Substitutions in a nanobody against an LprI family protein

The target is a lysozyme inhibitor LprI family protein from Collimonas sp.

Target sequence: MFKVGVAVVIAVLFFHANSFADDGKSFTKQFYICEKKADAVTPEILDCVSQEFTKQDVRLNKAYRDLLSKLPQEKAEELRKVQRAWLGYVQAKCSFLYDGHELSGQEDRVAANYCSIQERAERATDLELLSNRF

Starting nanobody, numbered sequentially along the chain: EVQLVESGGGLVQAGGSLRLFCAASGFTVSNNIIAWLRQAPGKRREWVALIDSIGLTAYADSVKDRFTISRDNAKNTVSLQMNSLKPEDTAIYFCARSVAVDYDLWGQGTQVTVSS

Predicted complex (target, then binder):
Amino acid sequence: MFKVGVAVVIAVLFFHANSFADDGKSFTKQFYICEKKADAVTPEILDCVSQEFTKQDVRLNKAYRDLLSKLPQEKAEELRKVQRAWLGYVQAKCSFLYDGHELSGQEDRVAANYCSIQERAERATDLELLSNRF
Amino acid sequence: EVQLVESGGGLVQAGGSLRLFCAASGFTVSNNIIAWLRQAPGKRREWVALIDSIGLTAYADSVKDRFTISRDNAKNTVSLQMNSLKPEDTAIYFCARSVAVDYDLWGQGTQVTVSS
């Protein structure tokens, strides 16, 4: 059953135990603390991203499995196809940023890594919201 | 001692097939994202395929429908079945553990040469 009040607000309340900072980026508070401490030092920023990647990947996989468990077999197979397409798209998109022609080097690397965690966080949110409709 | 070791490379005629293997030690492939990349002479290293922590796979357009990545959790290996090989598939093939779009662990690479 989907709750009608502002669905985003209600969804935030329901997964409060996962303590995400509410600034529109959907990353953990630990990521923002890590990023602030890194103070634009690239190896330290990439370390923050690596730690956040692990958390967002776990979150995404849980959201995906939870949604699959609520779907009849035919819709579950459709979701598997969508998720494979999404994974291929993200891999291609974020890799393209790493080879960003005009801004080679560390800036491209940071942007590409940020792309990967951002795409996963956004997809996890999408799947979590969809799961609430069932 | 965390390692990835590739094997299975060699010389094959165009249209032929090869199977590459990537053996992991010091960590489990089932909890990680493992990718295959390749580097042809004079070219940038490019992503070929990956298998994620829950078994979903993705492929570069250039190899889609010809290559199949798979995982054997009991042997702690990832493999790449390469069918309908073309001369442009000639490259050094690497397996790597992916973190976002970076790779924090690489194998040594295995040469695949496809003769016309």

All structures and binding outcomes here are computed predictions, not measurements.

1. Q: Is I54K, in the binder's CDR2, tolerated without loss of affinity? A: No, predicted affinity falls sharply. I54 rests against the target's N61, Y64 and R65, whereas the mutant cannot be placed reliably. A positive charge probably fits poorly beside that arginine. The starting design remains the incumbent.

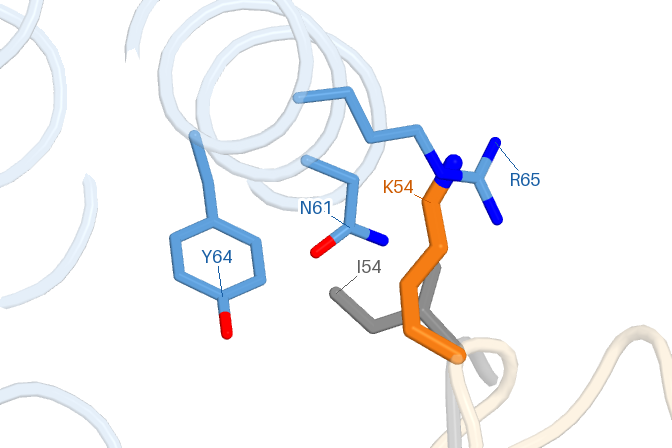
I54K overlaid on the earlier pose, with the old side chain gray, the new one orange, and target N61, Y64 and R65 blue. Dashes in these pictures mark polar contacts in a single prediction; the text goes by what most predictions agree on, which may be fewer bonds.

2. Q: Would you expect V101A, in CDR3, to destabilise the complex? A: No, the complex is likely stabilised. Alanine gives up target C94 but still touches A112 and N113, and its backbone now hydrogen-bonds to N113. Binder D102 also gains a hydrogen bond to target Y98. The smaller side chain may let the loop settle closer. This mutant becomes the incumbent.

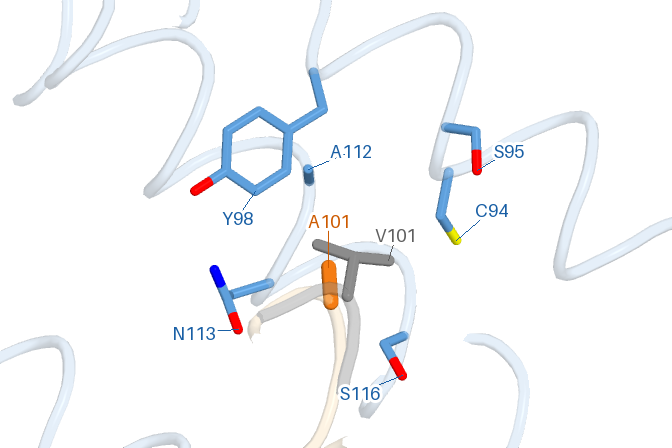
V101A with target C94, S95, Y98, A112, N113 and S116.

3. Q: Is the CDR2 substitution I54L affinity-enhancing, affinity-reducing or neutral? A: Strongly affinity-reducing, by prediction. Leucine keeps isoleucine's contacts with target N61 and Y64 and also reaches R65, while binder R44 loses a hydrogen bond to the backbone of target D99. These changes hardly explain so large a drop, though isoleucine's particular branching may matter.

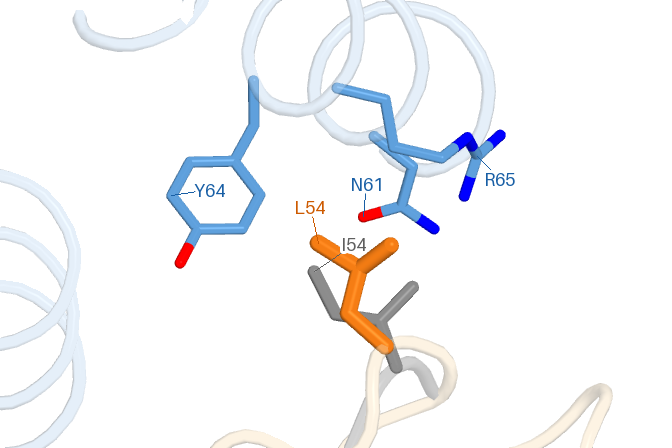
I54L beside target N61, Y64 and R65.

4. Q: Would S53D, in CDR2, make the nanobody bind any differently from the incumbent? A: Yes, it is predicted to bind far more weakly. S53 hydrogen-bonds to target D57 and N61, and no dependable binding arrangement emerges for the mutant. Aspartate lacks serine's donor hydroxyl and is probably repelled by the target's D57.

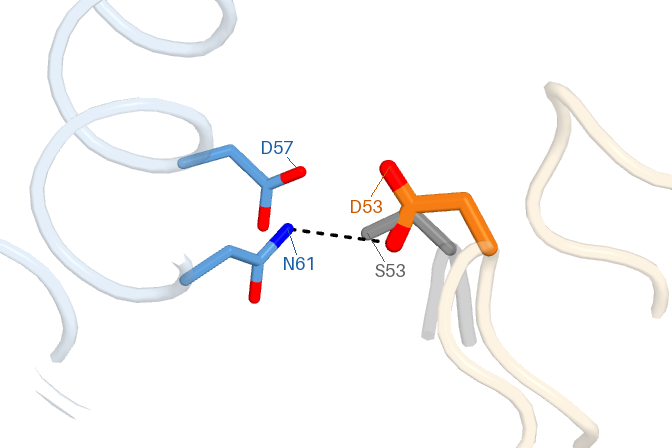
S53D with target D57 and N61.

5. Q: Good or bad for binding: D102I, in CDR3? A: Very bad, as modelled. D102 forms a salt bridge with target R109 and hydrogen bonds with Y98 and N113. Isoleucine merely leans on the latter two, and binder A101 loses its hold on target A112 and N113. New contacts, from binder I54 to target R65 and binder Y103 to target Q91, do not compensate. This polar patch appears to suit a carboxylate.

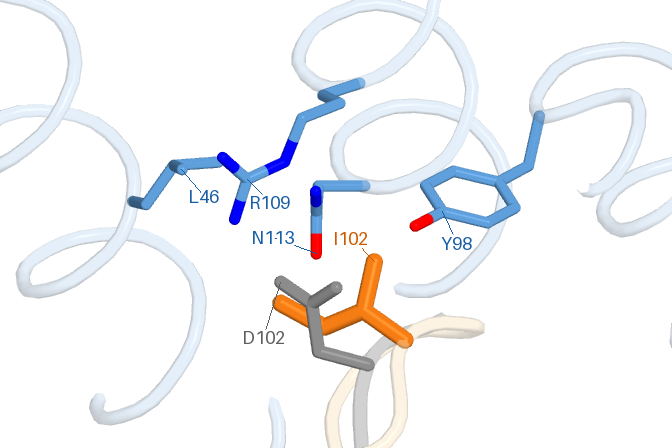
D102I among target L46, Y98, R109 and N113.

6. Q: After I54V, in CDR2, how well does the nanobody bind? A: Less well than before, the prediction suggests. The binder adopts a different pose, in which residue 54 leaves target N61 and Y64 for C94, S95 and A112. Valine, shorter by one carbon, may fill the original site too poorly to keep the binder there.

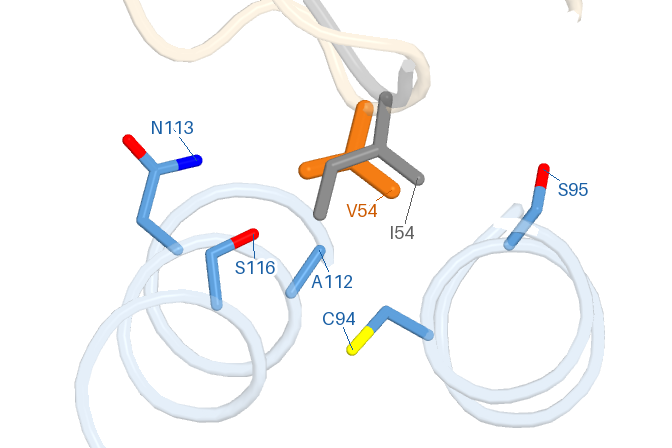
I54V with the old binder overlaid on the new pose, near target C94, S95, A112, N113 and S116.

7. Q: Can CDR2 accept L56E without losing affinity? A: Yes, and predicted affinity even improves. Leucine touches target Q83, whereas glutamate lies against Y64 and R84, hydrogen-bonding to the tyrosine and forming a salt bridge with the arginine. The backbone of binder A100 also gains a hydrogen bond to target S116. Matching the local charge plausibly drives the gain, and L56E is carried forward.

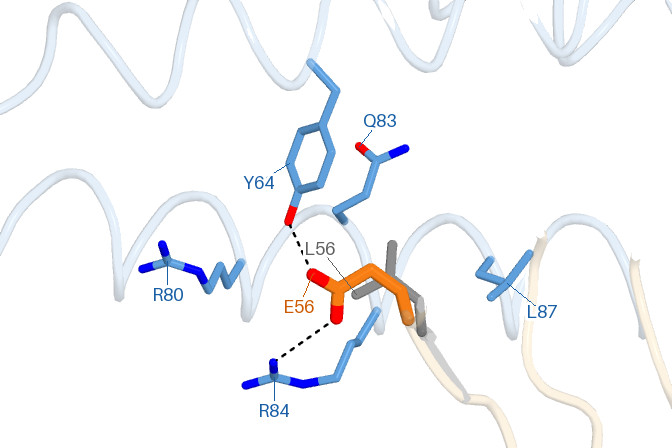
L56E with target Y64, R80, Q83, R84 and L87.

8. Q: Would you expect I54R, in CDR2, to destabilise the complex? A: Yes, it is likely destabilised severely. The incumbent's I54 sits against target N61, Y64 and R65, but the mutant has no trustworthy pose. As with lysine, a long cationic side chain seems ill suited to a site bordered by arginine.

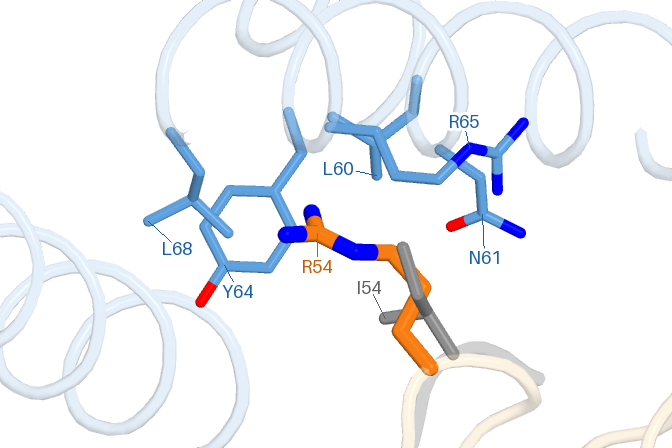
I54R overlaid on the earlier pose, with target L60, N61, Y64, R65 and L68.

9. Q: How would you classify L50V plus T57Y, both in CDR2: affinity-enhancing, affinity-reducing or neutral? A: Affinity-enhancing, as computed. Valine retains leucine's contacts with target L87 and Q91. Tyrosine lies against target R84, which threonine only grazes, and the binder's framework W47 now reaches target A92. Either substitution, or both, could be responsible, and both enter the incumbent.

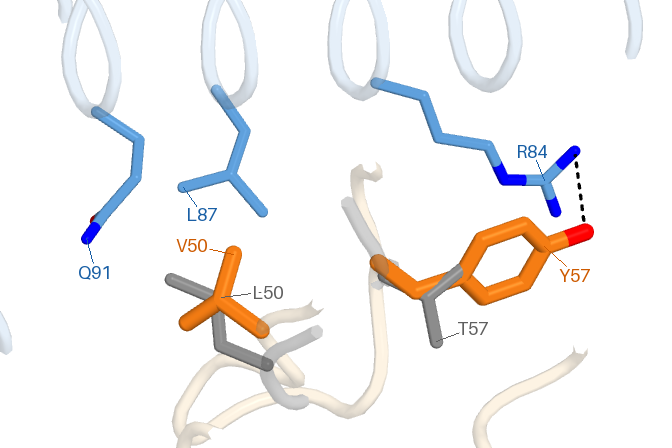
L50V and T57Y with target R84, L87 and Q91.

10. Q: Would V50S, in CDR2, change how the incumbent binds? A: Yes, binding is expected to be much weaker. Serine still meets target Q91 but loses L87. Binder W47 also parts from target A92, and binder Y103 loses its hydrogen bond to target Q91. The target's L87 probably needs a nonpolar partner here.

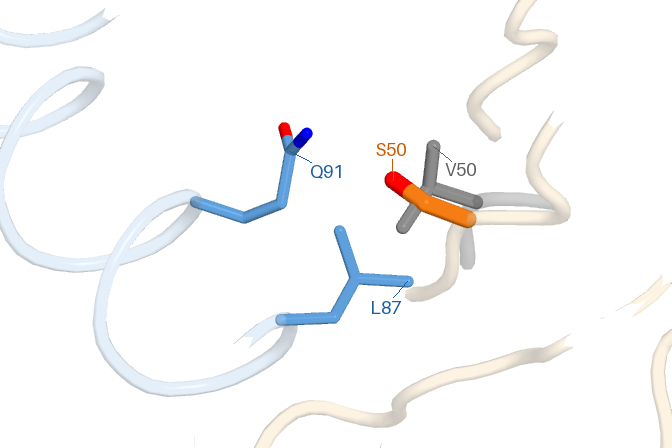
V50S beside target L87 and Q91.

11. Q: Good or bad for binding: Y57W in CDR2 with D102F in CDR3? A: Bad, according to the prediction. Tryptophan, like tyrosine, contacts target R84. Phenylalanine touches target L46 and Y98 but forfeits the salt bridge to R109 and the hydrogen bonds to Y98 and N113. Binder A100 also loses its bond to target S116. The D102I result points to the missing aspartate, although neither substitution is tested alone.

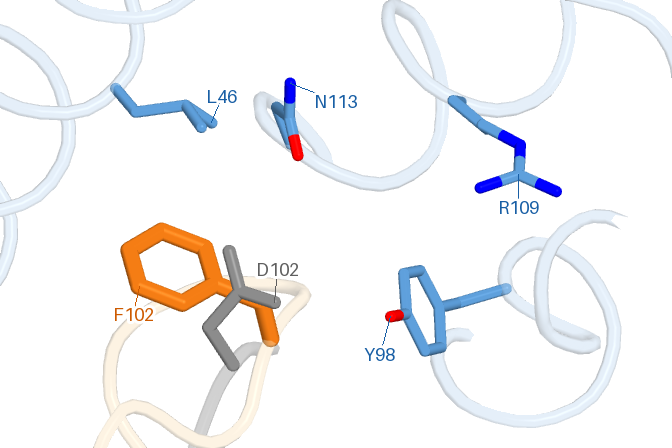
D102F among target L46, Y98, R109 and N113.

12. Q: After E56L, in CDR2, how well does the nanobody bind? A: It is predicted to bind far less well. The restored leucine touches target Y64 and Q83, without glutamate's hydrogen bond to Y64 or salt bridge to R84. Backbone hydrogen bonds from binder A100 and A101 to target S116 and N113 vanish too. This reversal supports the value of glutamate here.

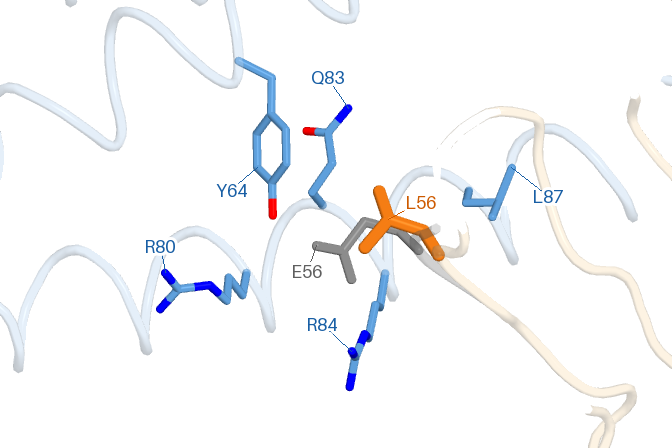
E56L with target Y64, R80, Q83, R84 and L87.

13. Q: Are Y57H in CDR2 and V99I in CDR3 tolerated together without loss of affinity? A: No, modelled affinity drops. Binder residue 57 still contacts target R84, and residue 99 still contacts target S50, but the bond from binder A100 to target S116 is lost. The contacts do not reveal which substitution is at fault.

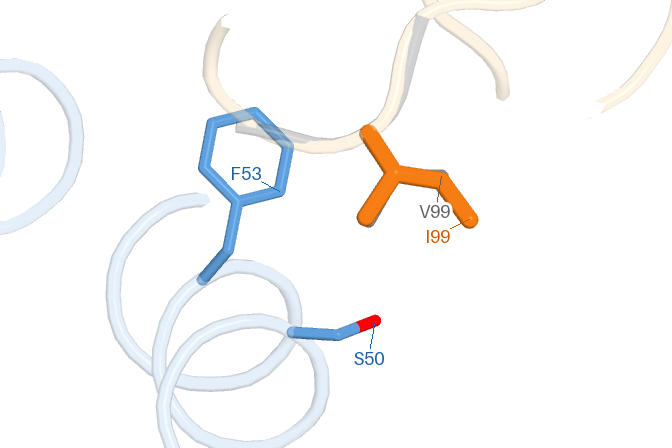
V99I beside target S50 and F53.

14. Q: Would you expect Y57A in CDR2 with V99Y in CDR3 to destabilise the complex? A: Yes, a large destabilisation is predicted. Alanine only brushes target R84 and L87. The new tyrosine keeps target S50 and adds F53 and N113, yet binder A100 loses its bond to target S116. Lost packing in CDR2, crowding in CDR3 or both may outweigh the added contacts.

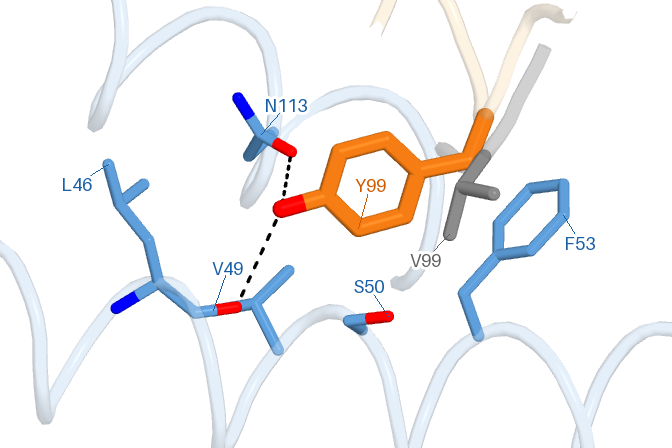
V99Y with target L46, V49, S50, F53 and N113.

15. Q: Does A101K, in CDR3, count as affinity-enhancing, affinity-reducing or neutral? A: Markedly affinity-reducing, as modelled. Alanine nestles against target A112 and N113, with a backbone hydrogen bond to the latter, whereas lysine scarcely reaches N113. Binder V99, A100 and D102 lose their respective links to target S50, S116 and Y98, although A100 picks up target V49. The long, charged side chain probably unseats the loop.

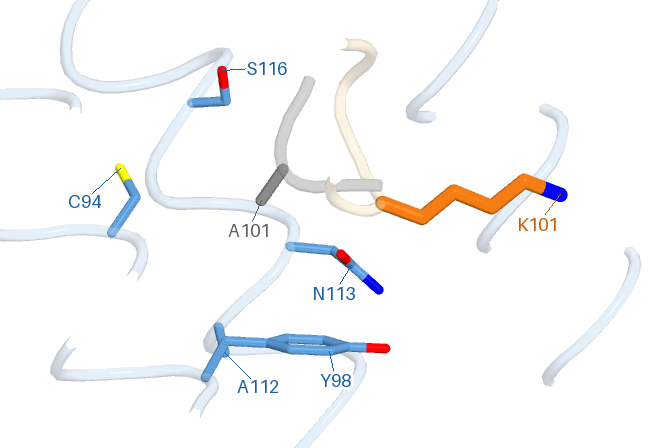
A101K with target C94, Y98, A112, N113 and S116.

16. Q: Would Y57D, in CDR2, leave the nanobody binding any differently from the incumbent? A: Yes, predicted binding is weaker. Tyrosine lies against target R84, but aspartate only skims R84 and L87, and binder A100 loses its bond to target S116. Opposite charge alone seems insufficient, perhaps because aspartate lacks the ring's reach and surface.

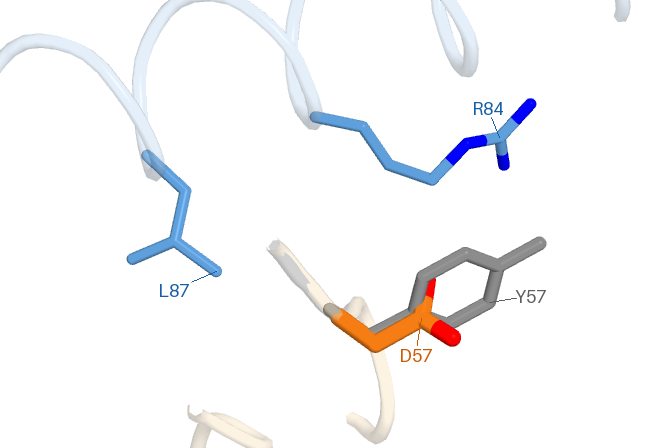
Y57D beside target R84 and L87.

The best design is mutant 9, which carries L50V, L56E, T57Y and V101A and is predicted to bind far better than the starting nanobody.

Final sequence: EVQLVESGGGLVQAGGSLRLFCAASGFTVSNNIIAWLRQAPGKRREWVAVIDSIGEYAYADSVKDRFTISRDNAKNTVSLQMNSLKPEDTAIYFCARSVAADYDLWGQGTQVTVSS

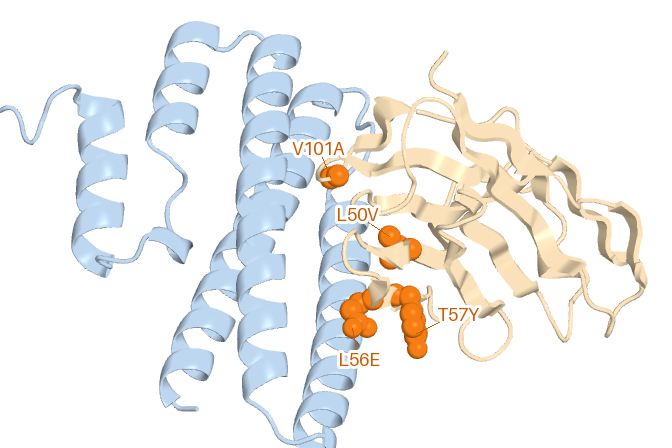
The final complex, with the target pale blue, the binder pale orange and side chains that differ from the start as orange spheres.

In the binder's CDR2, the predictions favour serine at 53 to hydrogen-bond with target D57 and N61, and isoleucine at 54 against target N61, Y64 and R65. They also favour glutamate at 56 for target Y64 and R84, a nonpolar residue such as valine at 50 against target L87, and tyrosine at 57 against target R84. In CDR3, they favour a small alanine at 101 beside target A112 and N113, and aspartate at 102 for target R109, Y98 and N113. Binder I33, R44 and W47 also meet the target, but are never varied.

The predictions argue against any of the tested replacements for binder I54, even leucine or valine, and against aspartate at 53 or 57, serine at 50, lysine at 101, and hydrophobic residues in place of the acids at 56 and 102. Larger residues at 99 also fare poorly, but they are tried only alongside substitutions at 57, so that warning is less certain.